Fitting a minibinder to an acidic site on a Suppressor of fused-like protein

How does a small protein cover a hydrophobic patch that is surrounded by charge? That is the problem posed by this site on a Suppressor of fused-like domain-containing protein from Bacillales. Its nonpolar side chains lie among many aspartates and glutamates, and those acids are costly to pull away from water unless a binder offers them polar partners.

The target sequence is: MKTFIEFLEDNLGEILYGFGDDAESAELPFQIVKFSKGPFQKTTTYSTLGLSNHILASPENEMEIRQELIMVSYSEFGDEGIPGILHQVGMSILKDHSALLRGDVIGPYGSLFDDSNLEALYSSIPVYFHDSFHSYDIDTNSSILMTWLIPITSQEAGFISKQGWDSFEDILEEKDPDLVDFYRESIV

The starting design, a helical minibinder of 67 residues, is: MSERFTPPELAERFGLSSRLAAILVMNRISGSDLPKDEERMARLRELGEEDLIDEETRKEIRELLSR

A model of the two together, with the target as the first chain:
Amino acid sequence: MKTFIEFLEDNLGEILYGFGDDAESAELPFQIVKFSKGPFQKTTTYSTLGLSNHILASPENEMEIRQELIMVSYSEFGDEGIPGILHQVGMSILKDHSALLRGDVIGPYGSLFDDSNLEALYSSIPVYFHDSFHSYDIDTNSSILMTWLIPITSQEAGFISKQGWDSFEDILEEKDPDLVDFYRESIV
Amino acid sequence: MSERFTPPELAERFGLSSRLAAILVMNRISGSDLPKDEERMARLRELGEEDLIDEETRKEIRELLSR
């Protein structure tokens, strides 16, 4: 049986390095790791590792959920604030013991990155990846759900609040913006 | 406080592929939200064996789950 690390490397390429590699970081509930590849050429993926050791609840669908969070960027963007975002969101999930589902919006936080209009995060299924990446079966009773955090603008967050996430995803499909470009403009 | 289901348990109980069950859970769908009629359930199971990144497949799944 393929381990979770092997599952991640089969889909995301080799682990390049992790973040927070000191004694205080060793006590954290999960680590953040950078992989060599993303779903497209010239992209890379960042993932939490160990967040899925915690069973989370969803009051909306009677499910026990284990999840890991990913973010995808062009490799040339660099690491900047990406690991910090994943850490902060992951810690918030553990504090509330509540999973992120498709359609959830986190923030706005103000600008996530220097010179960027992106201020919030949208939780989604990792639709840019092959469907085999969307979940990992630990055993017959347990799986890990891979959850993609997409930086969005405050205008997009406002649209989702007013019109719903399924309307937002219809616009994403129609306009097909470059979601891994962290300097992109709003589509709403 | 009854025991909640996991995505693989949902898959097994309703005859769904594991990947479709994971997607349904992420879409806020529980067992009680699944179609009650056998014709729609049979169609949902068929779609769960297709390439779930295909947009038309996802759209039809959404329609089967809407009221």

Every structure and outcome here is predicted, and none comes from a binding measurement. Each trial makes a few substitutions in the best design so far and is ranked against it.

In the starting model, the binder's second helix lays Ile23, Val25 and Met26 on a surface formed by the target's Met63, Ile65, Leu101, Ile125 and Leu145. The binder's opening loop runs alongside target Met63 and Glu64.

What happens when Glu9Gln and Glu55Ser remove two of the binder's negative charges? The variant ranks far worse. Glu9, in the first helix, only grazes target Asn141, while Glu55, in the fourth, rests against the like-charged target Glu173. Relieving that repulsion would ordinarily seem helpful, so the old contacts do not explain the result, and the variant cannot be placed reliably enough to show new ones.

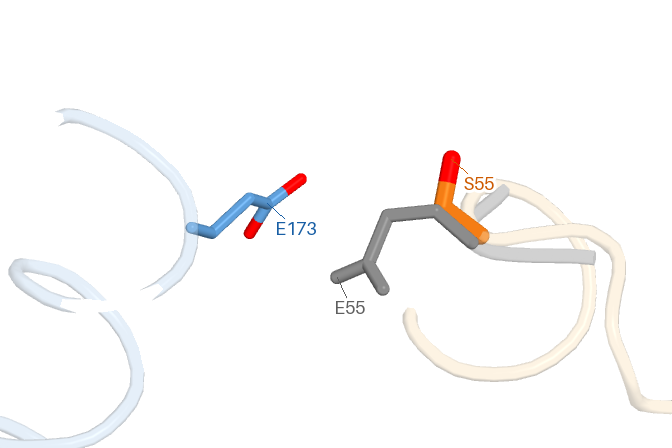
Glu55Ser near target Glu173, overlaid on the earlier pose, with the old side chain gray, the new one orange and the target blue. These views use one predicted model apiece and draw its polar contacts as dashes; some don't hold up in repeat predictions, and the text doesn't count them.

What if Glu9Gln is paired with Arg28Gly? Binding is predicted to be much weaker, and the starting design stays. Arg28, in the loop after the second helix, lies against target Leu101, forms salt bridges with target Glu60 and Asp104, and hydrogen bonds to the backbone of target Arg102. Glycine has no side chain to do this work, which is a likely source of the loss.

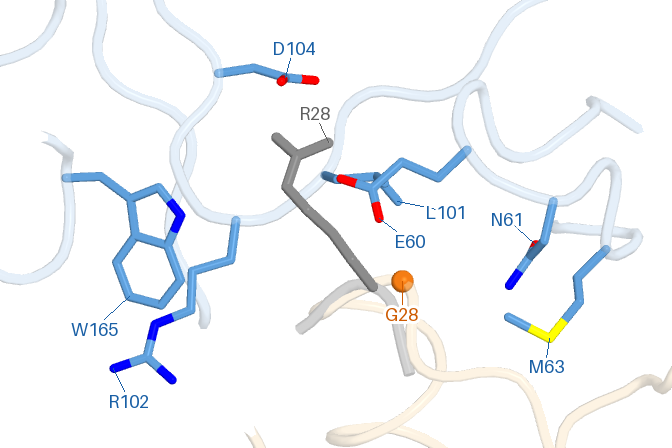
Arg28Gly with target Glu60, Leu101, Arg102 and Asp104.

How does Glu9Gln fare alongside Phe5Glu? This pair ranks better and becomes the best design so far. Like the phenylalanine before it, Glu5 touches target Met63 and makes a backbone hydrogen bond with target Glu64, so neither contact needs an aromatic ring. Gln9 still only brushes target Asn141, and binder Thr6 gains contact with target Glu64. These small changes leave the cause of the gain unclear.

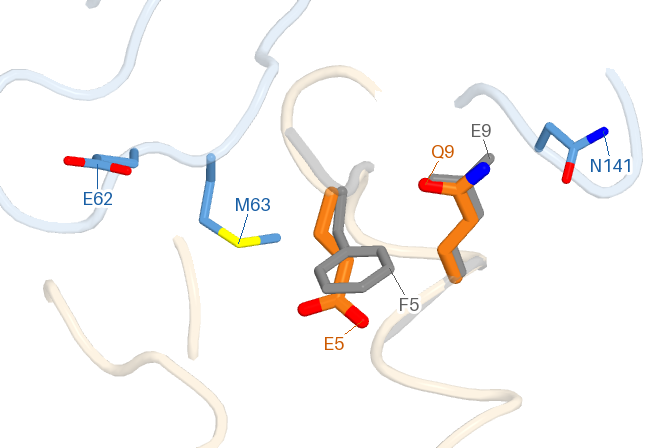
Phe5Glu and Glu9Gln with target Glu62, Met63 and Asn141.

What do Ile23His, Ser30Gln and Arg67His do together? They rank far lower, with no dependable bound structure. Ile23 had covered target Ile125, and the loop residue Ser30 had rested on target Asn61, while the terminal Arg67 had no steady partner. Histidine may be too polar for the first contact, or glutamine too long for the second.

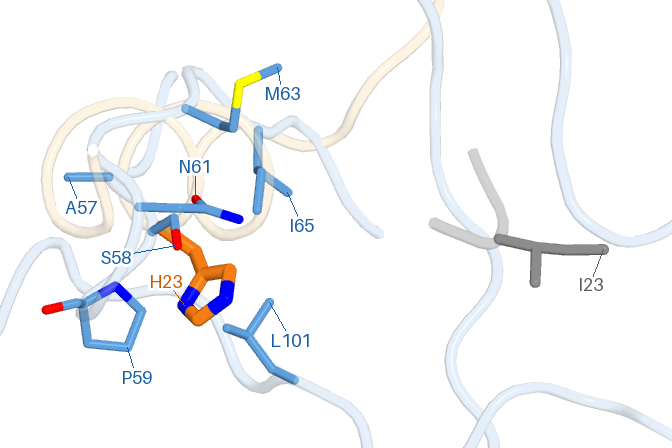
Ile23His overlaid on the earlier pose, with target Asn61, Met63, Ile65 and Leu101.

Where do Leu10Phe and Arg67Gly leave the design? It is predicted to bind much more weakly. Leu10, in the first helix, hardly reaches target Met63, and Arg67 holds no lasting contact, so the interface offers little explanation. The larger ring might disturb the binder's own packing, but there is no trustworthy model of the complex to check.

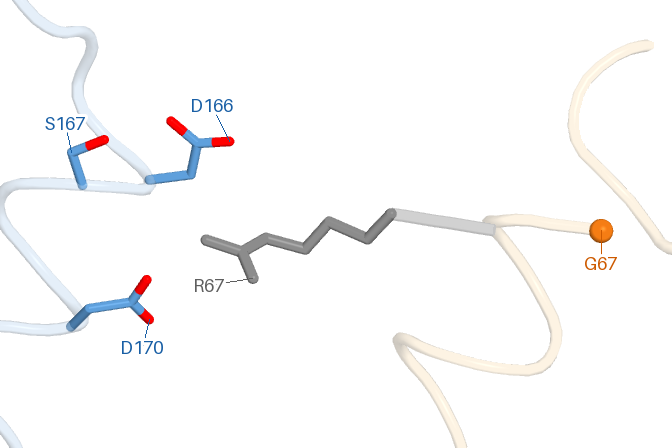
Arg67Gly overlaid on the earlier pose, with target Asp166, Ser167 and Asp170.

What comes of exchanging two loop arginines through Arg4Asn and Arg28Val? The trial ranks far worse, and its placement on the target is uncertain. Arg4 had lain across the target's Ala57, Glu62, Met63 and Glu64. Valine at position 28 could offer some nonpolar contact, but it cannot pair with target Glu60 and Asp104, which plausibly contributes to the drop.

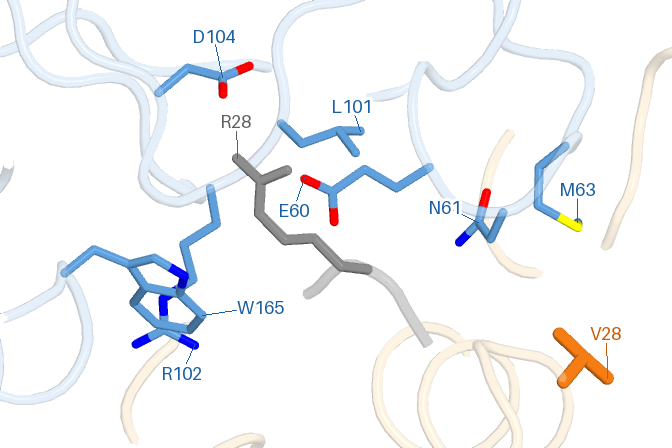
Arg28Val overlaid on the earlier pose, with target Glu60, Leu101, Arg102 and Asp104.

How about Gln9Tyr with Asn27Gln? These substitutions are predicted to impair binding severely. Asn27, at the end of the second helix, had touched and hydrogen bonded to target Arg102. Glutamine carries the same amide one carbon farther out, which could spoil that geometry, while tyrosine adds bulk near target Asn141. Without a reliable pose, either remains a suspect.

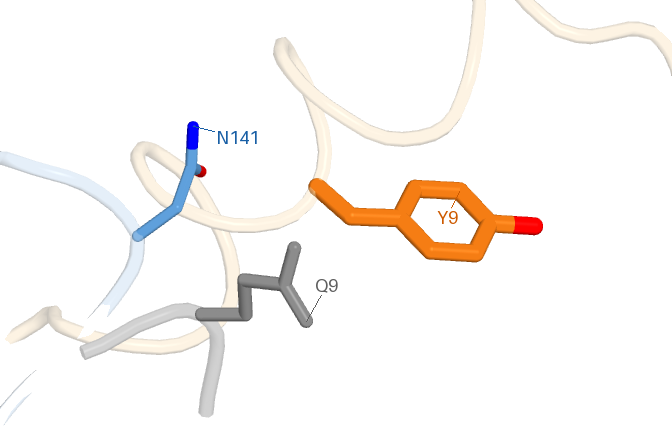
Gln9Tyr overlaid on the earlier pose, beside target Asn141.

What is the effect of Gln9Phe and Arg67Lys? The design ranks much lower and finds no convincing position on the target. Lysine preserves the charge of a terminus with no stable contact, so suspicion leans toward the ring at position 9. Still, Gln9's faint contact with target Asn141 does not account for so large a loss.

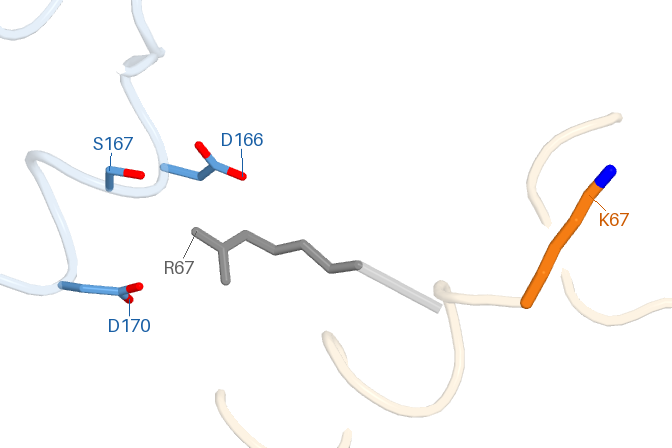
Arg67Lys overlaid on the earlier pose, with target Asp166, Ser167 and Asp170.

How does the design respond to Val25Trp and Met26Asp in its second helix? Predicted binding is far weaker, with no clear bound arrangement. Val25 had fitted against target Met63 and Ile65, and Met26 had reached among target Leu101, Ile125, Leu145 and Thr147. Tryptophan may be too large for valine's space, and aspartate would put a charge in a mostly nonpolar pocket.

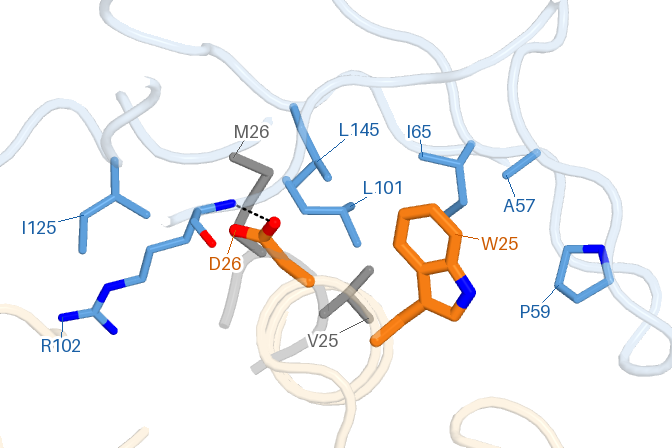
Val25Trp and Met26Asp with target Ile65, Leu101, Ile125 and Leu145.

What about the two aromatic substitutions Pro8Tyr and Arg28Phe? They rank far worse, and the complex is poorly defined. Pro8, early in the first helix, had nestled against target Asn141, Ser142 and Ser143, where tyrosine may not fit. Phenylalanine supplies bulk at position 28 but, like glycine and valine, no charge to answer the target's acids.

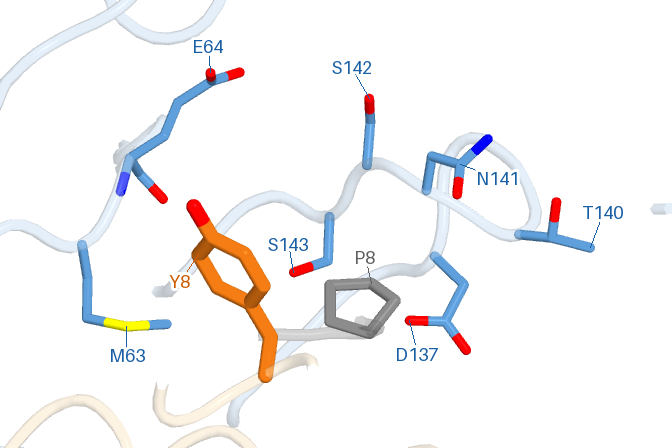
Pro8Tyr overlaid on the earlier pose, with target Asn141, Ser142 and Ser143.

What follows from Arg4Ala and Ile53Glu? This variant is predicted to bind much more tightly and becomes the best design so far. Ala4 keeps contact with target Met63 and Glu64 but gives up target Ala57 and Glu62. In the loop before the fourth helix, position 53 shifts from target His130 to Val127, although its new charge lies near target Asp131.

Elsewhere, binder Glu5 adds a backbone hydrogen bond with target Glu62, Pro7 meets target Met63, and Asn27 meets target Trp165, while binder Thr6 and Leu52 lose contacts. A smaller residue 4 may let the opening loop settle against the target, but the trial does not separate the two substitutions.

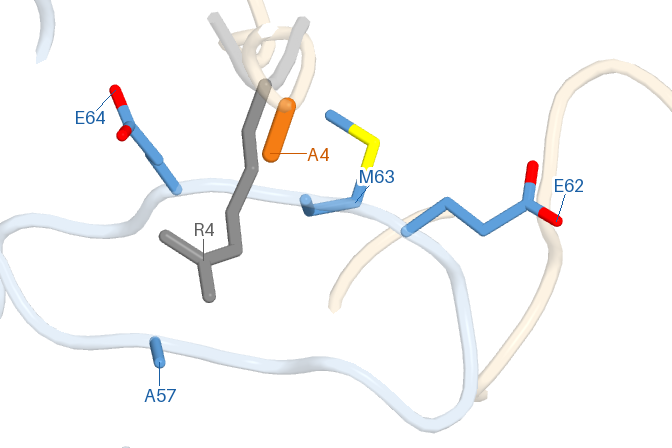
Arg4Ala with target Ala57, Glu62, Met63 and Glu64.

How do Ala4Arg, Arg28Gly and Glu55Ser compare with that design? They rank far lower and yield no credible pose. The variant reverses the recent change beside target Met63 and Glu64 and removes the side chain that bridges target Glu60 and Asp104. Any relief that serine brings near target Glu173 appears too small to compensate.

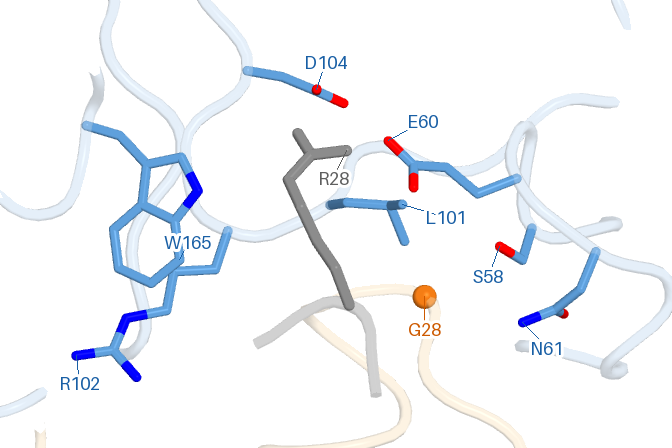
Arg28Gly with target Glu60, Asn61, Leu101, Arg102 and Asp104.

What if methionine and arginine trade places through Met26Arg and Arg62Met? The exchange is predicted to impair binding greatly, leaving the new contacts unresolved. Arginine would bring charge into the pocket lined by target Leu101, Ile125 and Leu145, probably as unwelcome there as aspartate. In the fourth helix, methionine also cannot keep Arg62's salt bridge with target Asp166.

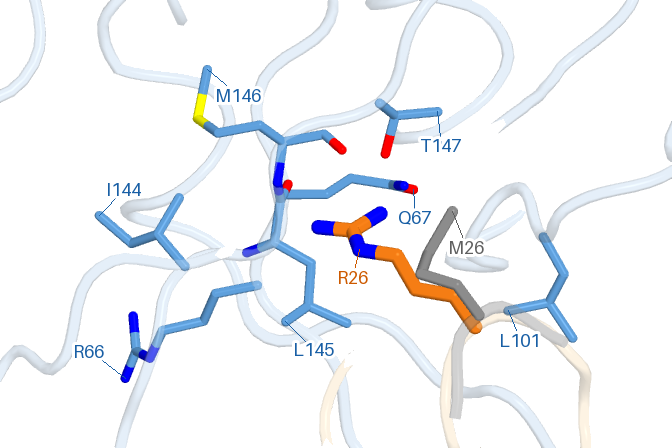
Met26Arg overlaid on the earlier pose, with target Leu101, Leu145 and Thr147.

Where does the more hydrophobic combination of Glu5Ile, Val25Ile and Asn27Leu land? It ranks much worse, without a settled binding mode. Leucine cannot reproduce Asn27's hydrogen bond to target Arg102, and Ile25 may crowd target Met63, Ile65 and Leu145. A branched residue at position 5 might also disturb the backbone pairing with target Glu62 and Glu64.

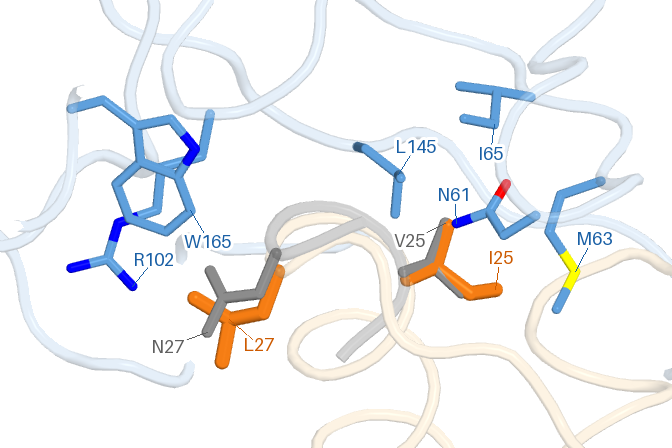
Val25Ile and Asn27Leu with target Met63, Ile65, Arg102, Leu145 and Trp165.

What happens with Glu5Arg, Glu53Ile and Glu55Ser? The trio ranks higher, and all three are carried forward. Arg5 keeps the backbone bond with target Glu64, though it loses the one with target Glu62 and the contact with target Met63. Ile53 lies against target Val127 and Tyr128, removing an acid from beside target Asp131. Ser55 hydrogen bonds to target Glu173, where glutamate had faced a like charge, and binder Gln9 gains a hydrogen bond to target Asn141.

Each substitution makes the binder less negative, which plausibly suits this acidic surface. Yet Gln9 and Ser55 together ranked far worse in the starting design, so their value seems to depend on the surrounding sequence.

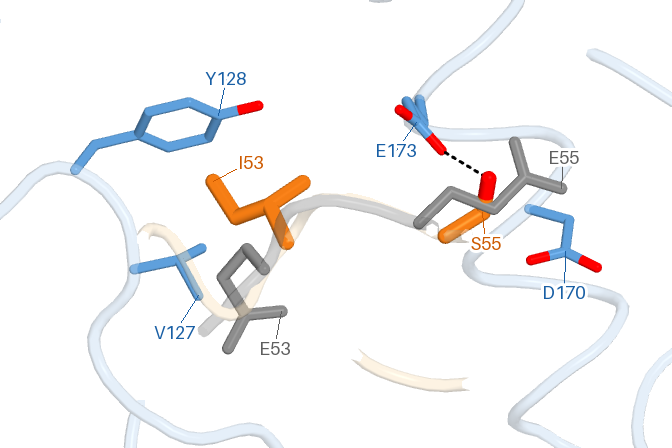
Glu53Ile and Glu55Ser, with the old binder overlaid on the new pose, beside target Val127, Tyr128, Asp170 and Glu173.

What does redistributing bulk with Val25Ala and Met26Phe do? The variant ranks worse and is set aside. Phe26 keeps methionine's pocket contacts and backbone bond while also pressing on target Arg102 and Ser124. Ala25, however, scarcely reaches target Met63 and Ile65, and both it and binder Pro7 lose target Leu145. Binder Arg19 and Ile23 lose target His134 as well. Alanine may leave a gap, or the ring may shift the helix.

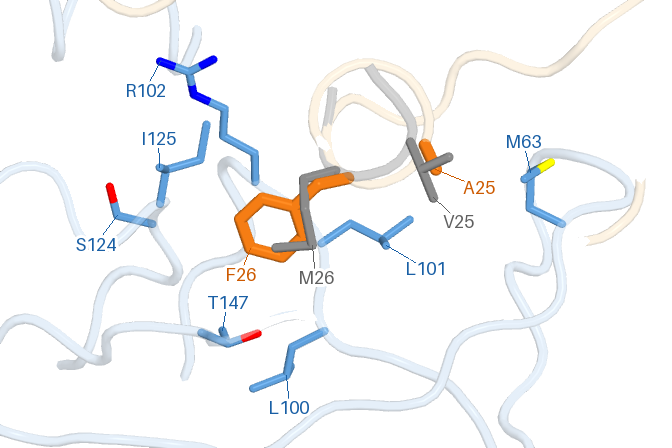
Val25Ala and Met26Phe with target Met63, Leu101, Arg102, Ser124, Ile125 and Thr147.

How do the charged substitutions Ile23Asp and Ser30Arg fare? Much weaker binding is predicted, and no reliable complex emerges. Ile23 had covered target Ile125 and His134, a setting that probably suits aspartate no better than histidine. Ser30 had tucked against target Asn61 and Met63 and hydrogen bonded to target Glu62. Arginine complements that acid in charge but may be too large for the space.

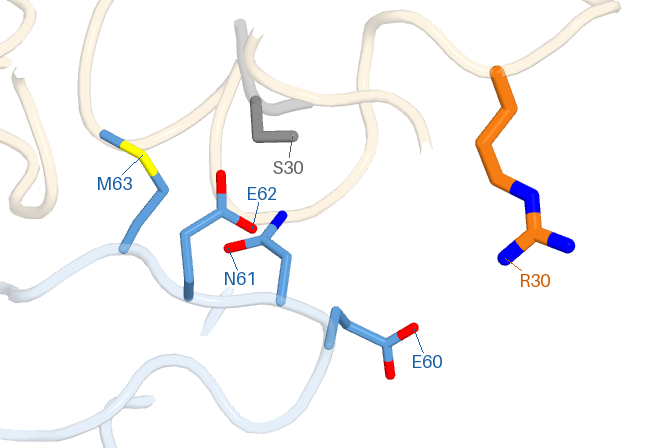
Ser30Arg overlaid on the earlier pose, with target Glu60, Asn61, Glu62 and Met63.

The best design overall comes from the trial combining Glu5Arg, Glu53Ile and Glu55Ser. It ranks far better than the start, from which it differs by Arg4Ala, Phe5Arg, Glu9Gln and Glu55Ser, and its interface is predicted with confidence.

Its sequence is: MSEARTPPQLAERFGLSSRLAAILVMNRISGSDLPKDEERMARLRELGEEDLIDSETRKEIRELLSR

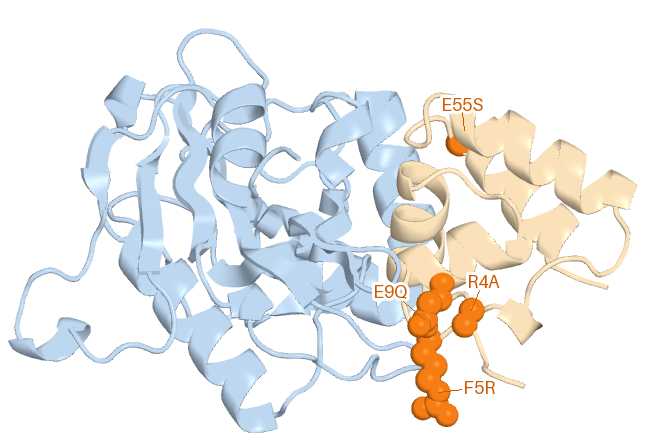
The final complex, with the target pale blue, the binder pale orange and the side chains that differ from the start as orange spheres.

The predictions favor a hydrophobic center on the binder's second helix: Ile23 over target Ile125, a compact Val25 against target Met63, Ile65 and Leu145, and Met26 in the pocket beside target Leu101. Next to it they favor well-fitted polar groups, with Asn27 bonding to target Arg102, Arg28 bridging target Glu60 and Asp104, and a small Ser30 reaching target Glu62. Because substitutions always came in groups, these individual preferences are inferences.

At the edges, the favored design has a small residue 4, backbone pairing between position 5 and target Glu64, and Pro8 and Gln9 beside target Asn141. Its fourth helix meets the target's acids with Ser55 at target Glu173, Arg58 at target Asp166 and Asp170, and Arg62 at target Asp166. The models argue against polar or charged residues at binder positions 23 and 26, resizing Val25, replacing Asn27 or Arg28, lengthening residue 30, and placing aromatic rings at positions 8 to 10.